Interviewer: A leucine near the end of a helix, with two glutamates close by, sits at the centre of this site. The target is a response regulator transcription factor from the Terrabacteria group: MSPEEALGLQWAAGAERPQPDGQPRTRVLVVDDHRAVAEPLGMAISMQADLECVGIASTAAEALRLAVERTPDVVLTDVVLPDMDGIDAARELRELHPAARVIVLTAHTDLGVMARAASMGACGFLPKESSVLEILNAVRTARNGGMVVDGSTLTAVIGRLKRDEWAPSPAENPLTQREASVLAAMGQGLDPQAIAAHLGISVNTCRGYVKSILAKLGAHSQLEAVVVAARRGLLPPLGGDPSFVER

The starting nanobody is: EVQLVESGGGVVQPGGSLRLSCAASGFTSSDGGMYWYRQAAGIERELIASISSSGWAYYADSVKGRFTISRDNSENTMYLQMNSLRAEDTGLYYCVKPAPPYSGYSPSPAVWGQGTLVTVSS

Co-folded model of the target and the binder:
């Protein structure tokens, strides 16, 4: 899909675009109090054959009402809203719909906000300056529970969250050896394609391990799984992952 | 340790009402959502209602308009008022407290009650 098609510059609002092969469209809620940003984004989302903007909310209260009414699959939310912190609103939303995937729009430099969002169970973060194409790709990643964060940012967030971590008791590790290898690669910010290539397995096999890891950790996204694993002491030390390096 | 105990199940005629309760213990504060799940024979567990910490409620289409979820944070109790009951509402009803994302340095798993049986029969 070309950038022009993603922006809708060549098309009327969805007219004549073929429907997908019968798969349901991903339902997206946009939460941002800047209408001049949110409305064009909602339109661009709905022009995609595989996506639908089911609502635009300019307040947290409106977002929660629309979430109840429309049951979105993916929520894009700004941090600053007029009535409530957007991360707190997303937490309330996830209390109602734990499978909903949340992407937080944030400034690149606010590590504290990113750590709060990760702790809330966000799928990841986007800079507020992200292009429409980057946002569309992030939605497609988040729909499947994928991680919307680069590896260096992920490392910084995990480091912030682990600073005062207690030594875990020798609690049971519920993961198999292969699952532990996949989880370690997730903690480096690798997507399933990169993990599969790194471990010499098919992408479908890798997705199966990821699904099993999510189920075993009670997580609804890869980022949430990494955060849970970090808290339980199931990740290798930060930085050079020993599983990738000869001793 | 969070513990959940359901009550209020029983046998009722179609069109009748029941009120389920879920008593929670081991909380020091009321943070996070609480859920009601239902399991009919031969069917997977179904999320039928949830309530957020601030009182926002969600309902599955199958129960919307007939069931009302509520919570009393001062009593650590969640309720499910079930009206206009139908035969297909028969099943085992569970309350659930999911693990909150902020469960600190040692995340707690989701907690399930033992379930309370609701039978809607002619």
């Amino acid at each position: 899909m070309s950038p022009e098609e993603a922006l809708g510059l060549q098309w009327a609002a969805g007219a004549e675009r073929p429907q997908p092969d019968g798969q349901p469209r991903t339902r997206v809620l946009v939460v941002d109090d800047h209408r001049a940003v949110a409305e064009p984004l909602g339109m661009a989302i709905s022009m995609q054959a595989d996506l639908e903007c089911v609502g635009i909310a300019s307040t947290a209260a409106e977002a929660l009402r629309l979430a109840v009414e429309r049951t979105p699959d993916v929520v894009l939310t700004d941090v600053v809203l007029p009535d409530m912190d957007g991360i707190d609103a997303a937490r309330e939303l996830r209390e109602l719909h734990p499978a909903a995937r949340v992407i937080v729009l944030t400034a690149h430099t606010d590590l504290g906000v990113m750590a709060r969002a990760a702790s809330m169970g966000a799928c990841g973060f986007l800079p507020k300056e992200s292009s429409v194409l980057e946002i569309l790709n992030a939605v497609r990643t988040a729909r499947n529970g994928g991680m919307v964060v680069d590896g260096s940012t992920l490392t910084a967030v995990i480091g912030r969250l682990k600073r005062d971590e207690w030594a875990p008791s020798p609690a049971e590790n519920p993961l198999t050896q292969r699952e532990a290898s996949v989880l370690a690669a997730m903690g480096q910010g690798l997507d399933p394609q990169a993990i599969a290539a790194h471990l010499g397995i098919s992408v479908n096999t890798c997705r199966g391990y990821v699904k099993s890891i999510l189920a075993k950790l009670g997580a609804h996204s890869q980022l949430e799984a990494v955060v849970v694993a970090a808290r339980r002491g199931l990740l290798p030390p930060l930085g050079g992952d020993p599983s990738f390096v000869e001793r | 340790e969070v513990q959940l105990v359901e009550s209020g199940g029983g046998v009722v005629q179609p069109g009748g009402s029941l009120r389920l309760s879920c008593a929670a213990s081991g909380f020091t504060s009321s943070d996070g959502g609480m859920y009601w799940y239902r399991q009919a024979a031969g069917i997977e567990r179904e999320l039928i209602a949830s309530i957020s910490s601030s009182g926002w409620a969600y309902y599955a289409d199958s129960v919307k308009g007939r069931f009302t979820i509520s919570r009393d944070n001062s009593e650590n109790t969640m309720y499910l008022q079930m009206n206009s009951l139908r035969a297909e509402d028969t099943g085992l009803y569970y309350c659930v407290k999911p693990a909150p994302p902020y469960s600190g340095y040692s995340p707690s798993p989701a907690v399930w009650g033992q379930g309370t049986l609701v039978t809607v029969s002619s």

How do they meet?

Designer: That leucine, target L96, lies against the binder's CDR2, whose serines hydrogen-bond to target E92 and E95. Numbering is sequential along each chain. Every structure and every verdict on binding here is computed, not measured.

Interviewer: Take the binder mutations S52→T and S106→G. What happens?

Designer: In CDR2, S52 hydrogen-bonds to target E92 and rests against L96; S106 in CDR3 has no steady partner. The variant scores far above the start and becomes the baseline. The binder shifts, T52 keeps both contacts while also packing against E92, and G106 grazes target A215. Threonine's extra methyl may improve the fit, though either mutation could be responsible.

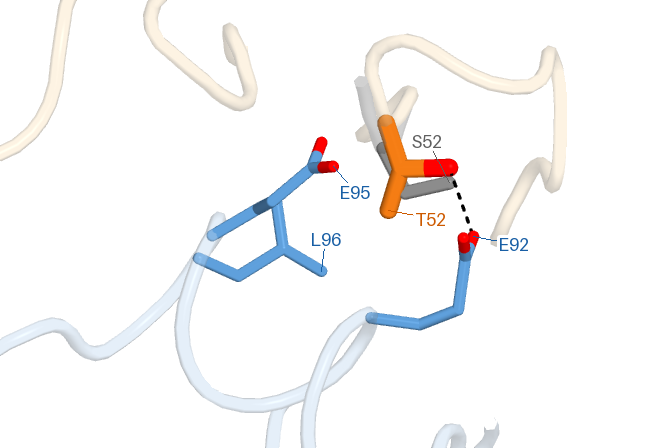
S52→T beside target E92, E95 and L96, with the old side chain gray, the new one orange and target residues blue. Dashes in these pictures mark polar contacts in a single prediction; some don't hold up in repeat predictions, and the text doesn't count them.

Interviewer: What about G32→K with S53→N?

Designer: G32 in CDR1 brushes target E95, which S53 holds through both backbone and side-chain hydrogen bonds. This scores below the baseline. K32 adds no real contact and N53 keeps only the backbone bond, so the missing hydroxyl may matter.

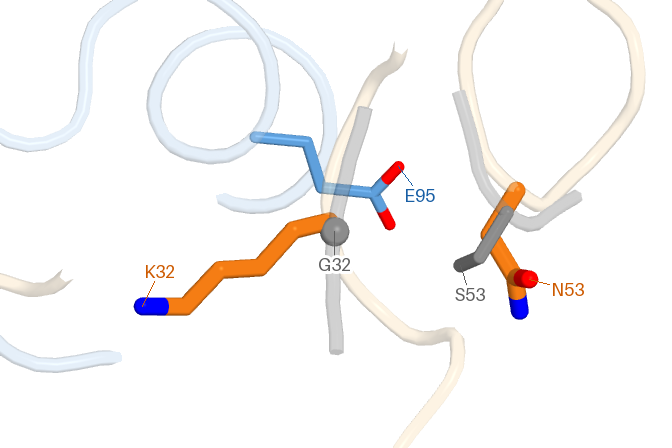
S53→N and G32→K beside target E95.

Interviewer: And Y35→F with G104→R?

Designer: Y35 in CDR1 lies against target L96 and bonds to its backbone; G104 in CDR3 skims target K216 and L217. The result is about level, so the baseline stays. F35 keeps the packing without the bond, and R104 grazes target A215 and K216. The tyrosine hydroxyl seems dispensable here.

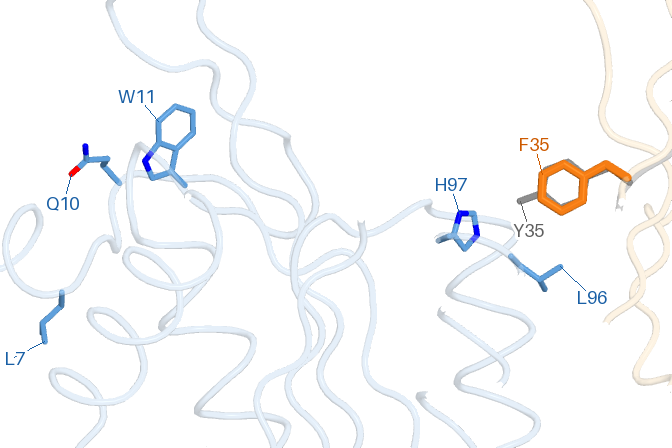
Y35→F among target L7, Q10, W11, L96 and H97.

Interviewer: How do S53→T and P98→V fare?

Designer: S53 bonds to target E95, while the binder's P98, in CDR3, meets target L96 and P98. They score about even with the baseline and are not kept. T53 preserves the bonds, presumably because it retains a hydroxyl. In a shifted pose, V98 meets target L9 and P98, and binder Y37 reaches target L7.

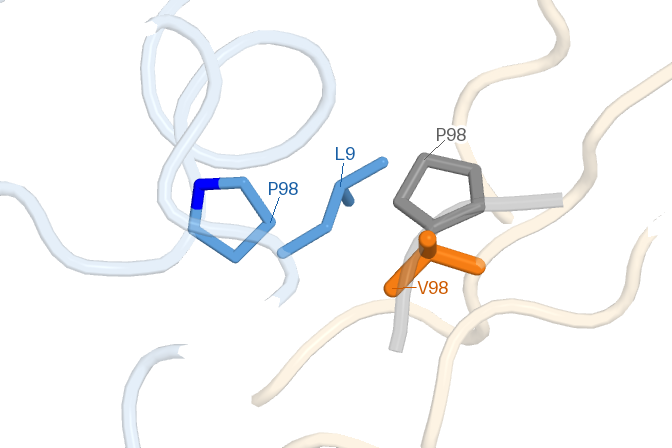
Binder P98→V beside target L9 and P98.

Interviewer: What of Y102→M and Y105→G in CDR3?

Designer: Y102 leans on target A215, which Y105 only brushes. This variant scores above the baseline and replaces it. Neither new residue has a steady contact, but the binder moves and its P101 settles against target A99. Shedding bulky rings may let the loop sit better.

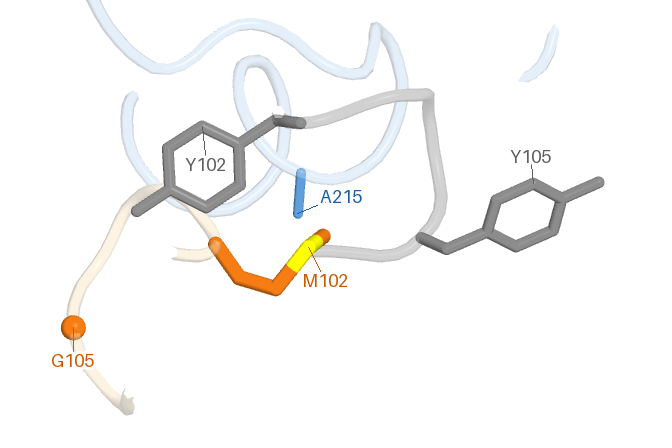
Y102→M and Y105→G near target A215.

Interviewer: Further along that loop, S108→D and A110→S?

Designer: S108 has no lasting contact, and A110 just reaches target P3. The score is essentially unchanged, as is the baseline. The pose shifts, but neither replacement engages the target, which probably explains the indifference.

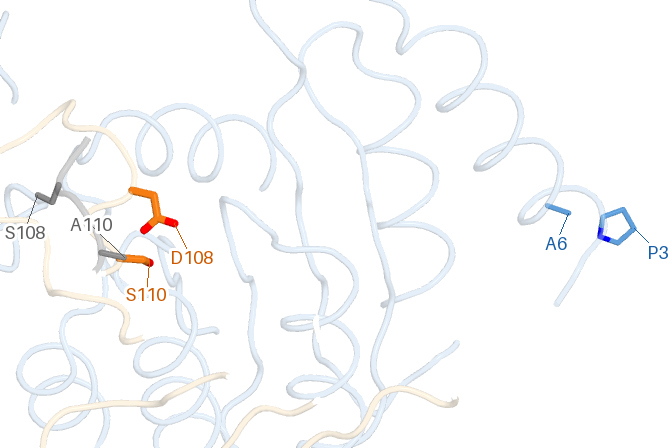
A110→S and S108→D near target P3 and A6.

Interviewer: Suppose we pair G32→Q with G104→E.

Designer: G32 lightly touches target E95, and G104 now grazes target K211. The pair scores far below the baseline. Q32 still only brushes E95, E104 finds no partner, and binder P101 leaves target A99 as the pose moves. Losing glycine's flexibility might contribute, but arginine was tolerated at 104 earlier, so the cause is unclear.

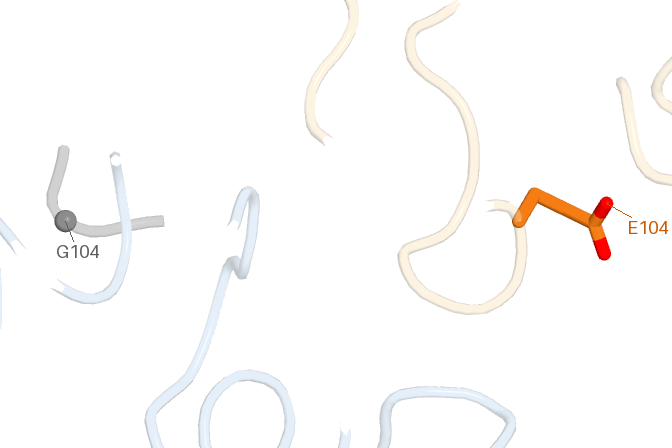
G104→E, with no target residue close enough to draw.

Interviewer: What do Y58→H and P109→A do?

Designer: Y58 in CDR2 lies across target R65, V68 and E69; P109 in CDR3 rests on target P3. Together they score below the baseline. H58 keeps the same neighbours, but A109 loses its contact and binder P101 slips off target A99. A smaller ring or a looser loop could explain it.

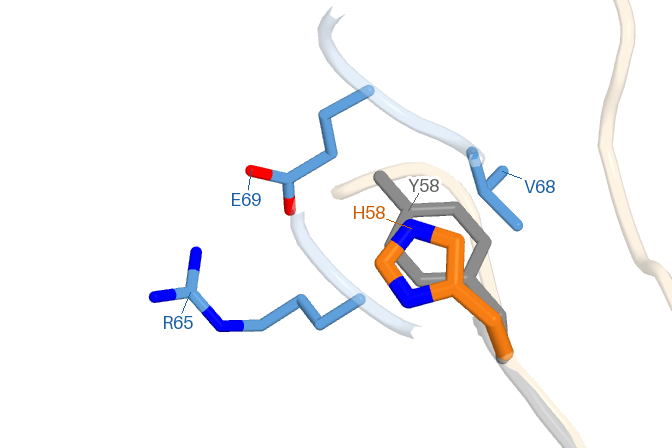
Y58→H against target R65, V68 and E69.

Interviewer: And G33→A with A99→S?

Designer: G33 in CDR1 hardly reaches target E95 and L96; the binder's A99, in CDR3, skims target L7 and P98. Scoring above the baseline, this variant takes its place. A33 packs against E95 and L96, while S99 grazes only P98. The pose adjusts: binder G104 gains a backbone-to-backbone hydrogen bond with target A219, and T52 stops packing against target E92. Alanine's methyl plausibly fills a small gap, though its effect is not isolated.

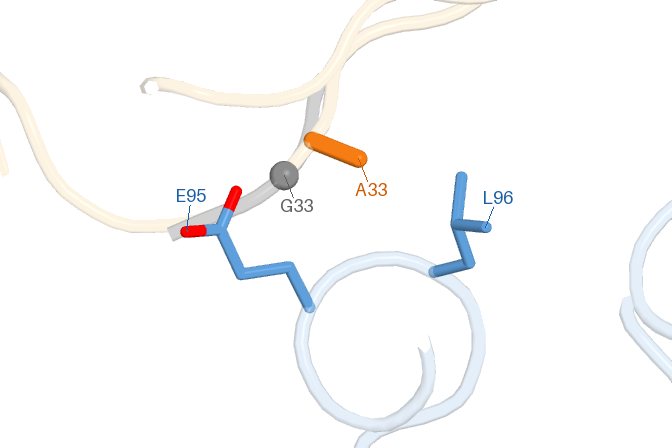
G33→A beside target E95 and L96.

Interviewer: How about W56→M with G105→Y?

Designer: W56 in CDR2 covers target L64, R65, V68 and L96, and G105 brushes target A99, R101 and H220. The score falls far below the baseline. No reliable pose emerges, so new contacts cannot be read. Methionine may be too narrow to cover that largely nonpolar patch, and tyrosine may no longer fit the resettled loop.

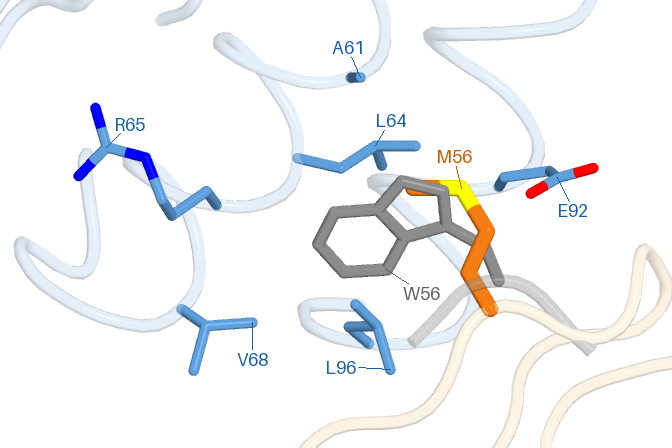
W56→M among target L64, R65, V68 and L96.

Interviewer: And A33→R alongside G105→Y?

Designer: A33 nestles against target E95 and L96; G105 has those same light contacts. This also scores far below the baseline, with no dependable placement. Arginine probably overfills the space at 33, although the shared tyrosine could account for both results.

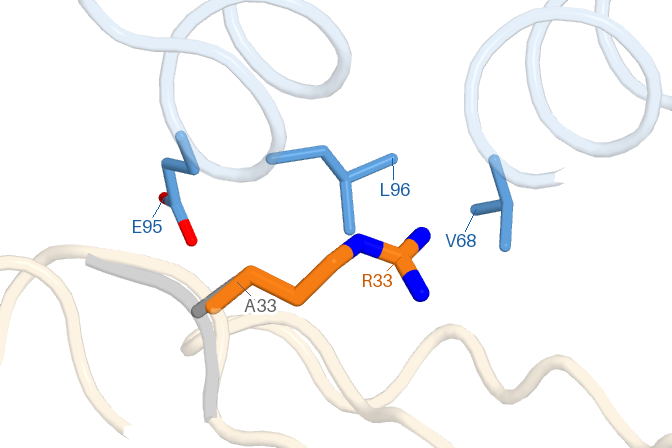
A33→R near target V68, E95 and L96.

Interviewer: What about A33→V with M102→Q?

Designer: A33 sits against E95 and L96 as before, and M102 grazes target H220. The variant lands far below the baseline. V33 keeps its neighbours and Q102 has none, but the binder shifts. Y58 loses a hydrogen bond to target E69, and binder P98 and P101 both leave target P98. Branched valine may wedge the surfaces apart.

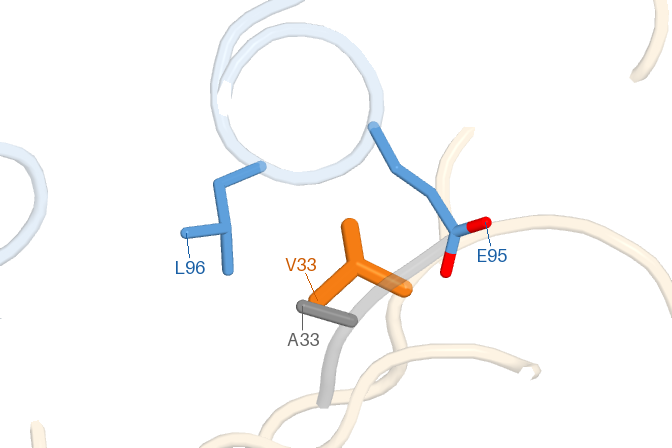
A33→V beside target E95 and L96.

Interviewer: Consider Y58→V and G104→L.

Designer: Y58 spans target R65, V68 and E69, bonding to the last, while G104 bonds to the backbone of target A219. This scores far below the baseline, and the pose is too uncertain to interpret. Valine lacks tyrosine's reach and hydroxyl, and leucine may crowd the close backbone approach.

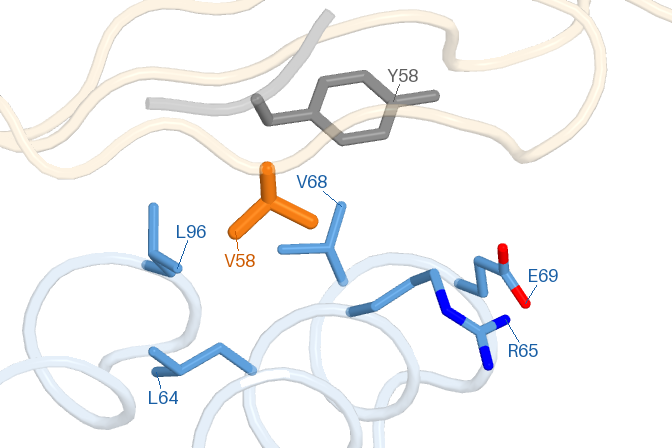
Y58→V among target L64, R65, V68, E69 and L96.

Interviewer: What follows from W56→I and P101→G?

Designer: W56 covers the patch around target L64 and V68; P101 in CDR3 rests on target P98, A99 and H220. The pair scores far below the baseline, without a trustworthy pose. Both the broad ring and the rigid proline are gone, and either loss could be decisive.

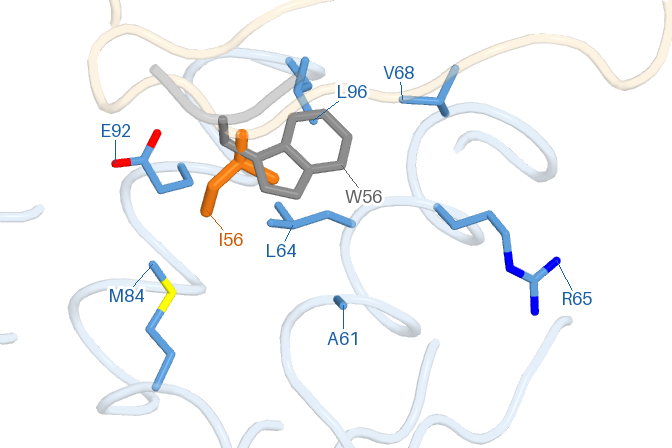
W56→I among target L64, R65, V68 and L96.

Interviewer: And S53→R with G104→E?

Designer: S53 hydrogen-bonds to target E95, and G104 to target A219. That combination ends up far below the baseline. R53 lies against E95 but keeps only the backbone bond, and E104 merely grazes target A215. Binder P101 and S103 lose target A99 and A215, respectively. An opposite charge near E95 apparently cannot make up for the lost bonds.

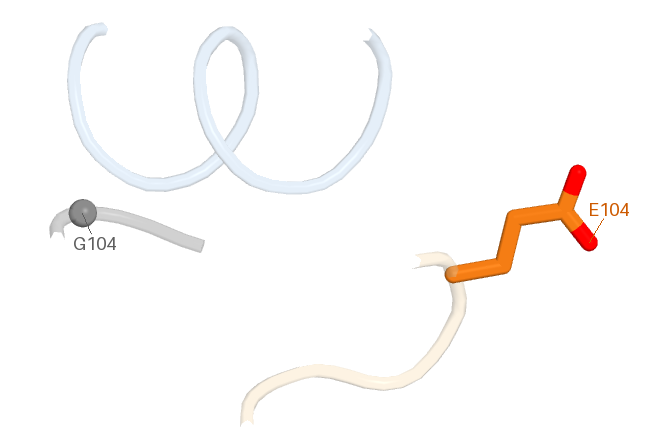
G104→E, with no target residue within drawing range.

Interviewer: How do T52→S and P98→L compare?

Designer: T52 bonds to target E92 and touches L96, and binder P98 meets target P98. They score far below the baseline. Both replacements keep those contacts, yet the pose moves: W56 loses target R65 and V68, and P101 loses target P98. Threonine's methyl or proline's compact ring may help align the wider interface.

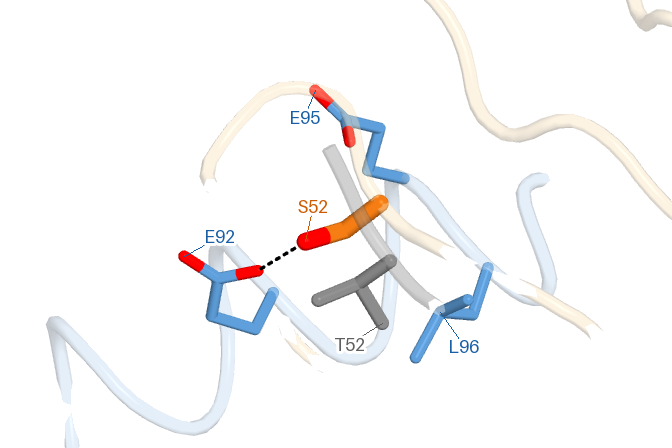
T52→S beside target E92, E95 and L96.

Interviewer: What about G105→P and P107→G?

Designer: Both CDR3 residues skim target A99, and G105 also brushes target R101 and H220. This variant scores below the baseline. Neither replacement holds a contact, binder S103 leaves target A215, and G104 loses its bond to target A219. Moving the proline probably reshapes the loop.

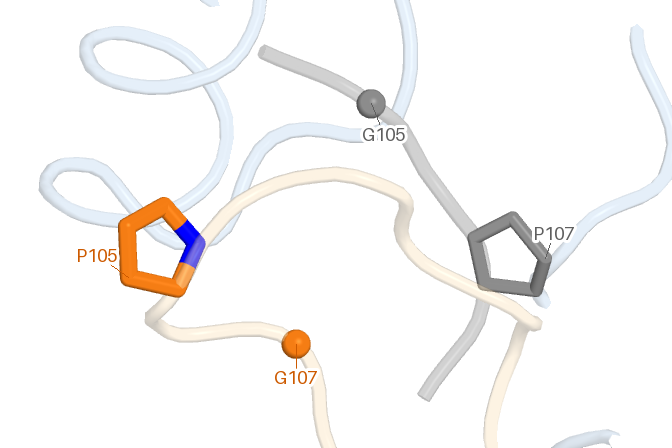
G105→P and P107→G, with no target residue near enough to show.

Interviewer: Which design comes out best overall?

Designer: The one carrying G33→A, S52→T, A99→S, Y102→M, Y105→G and S106→G. It scores far above the start, with a confidently predicted interface: EVQLVESGGGVVQPGGSLRLSCAASGFTSSDGAMYWYRQAAGIERELIASITSSGWAYYADSVKGRFTISRDNSENTMYLQMNSLRAEDTGLYYCVKPSPPMSGGGPSPAVWGQGTLVTVSS

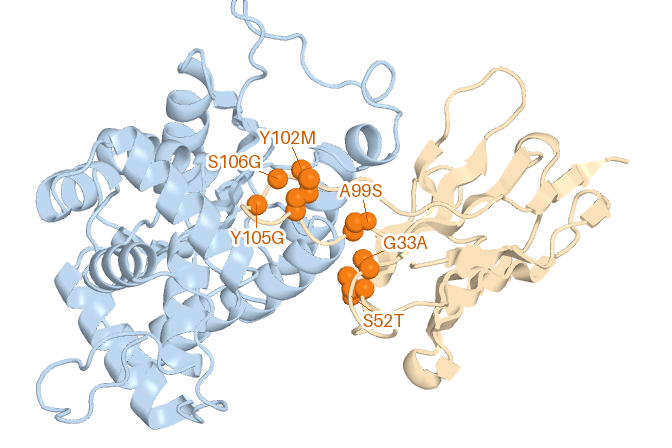
The whole final complex, target pale blue and binder pale orange, with side chains that differ from the start as orange spheres.

Interviewer: So what does this target want from a binder?

Designer: The predictions favor a snug fit around target L96: a small alanine at binder position 33, an aromatic ring at 35, and hydroxyls at 52, 53 and 54 for target E92 and E95, preferably threonine at 52. They favor the broad rings of W56 and Y58 along the target helix from L64 to E69. In CDR3, P98 and P101 cover target P98, S103 meets target A215, and G104 bonds to target A219, while framework W112 rests on target L7.

They argue against bulk at 33, smaller side chains at 56 and 58, losing the hydroxyl at 53, glutamate or leucine at 104, and tyrosine or proline at 105. Because the mutations come in pairs, each of these preferences remains an inference.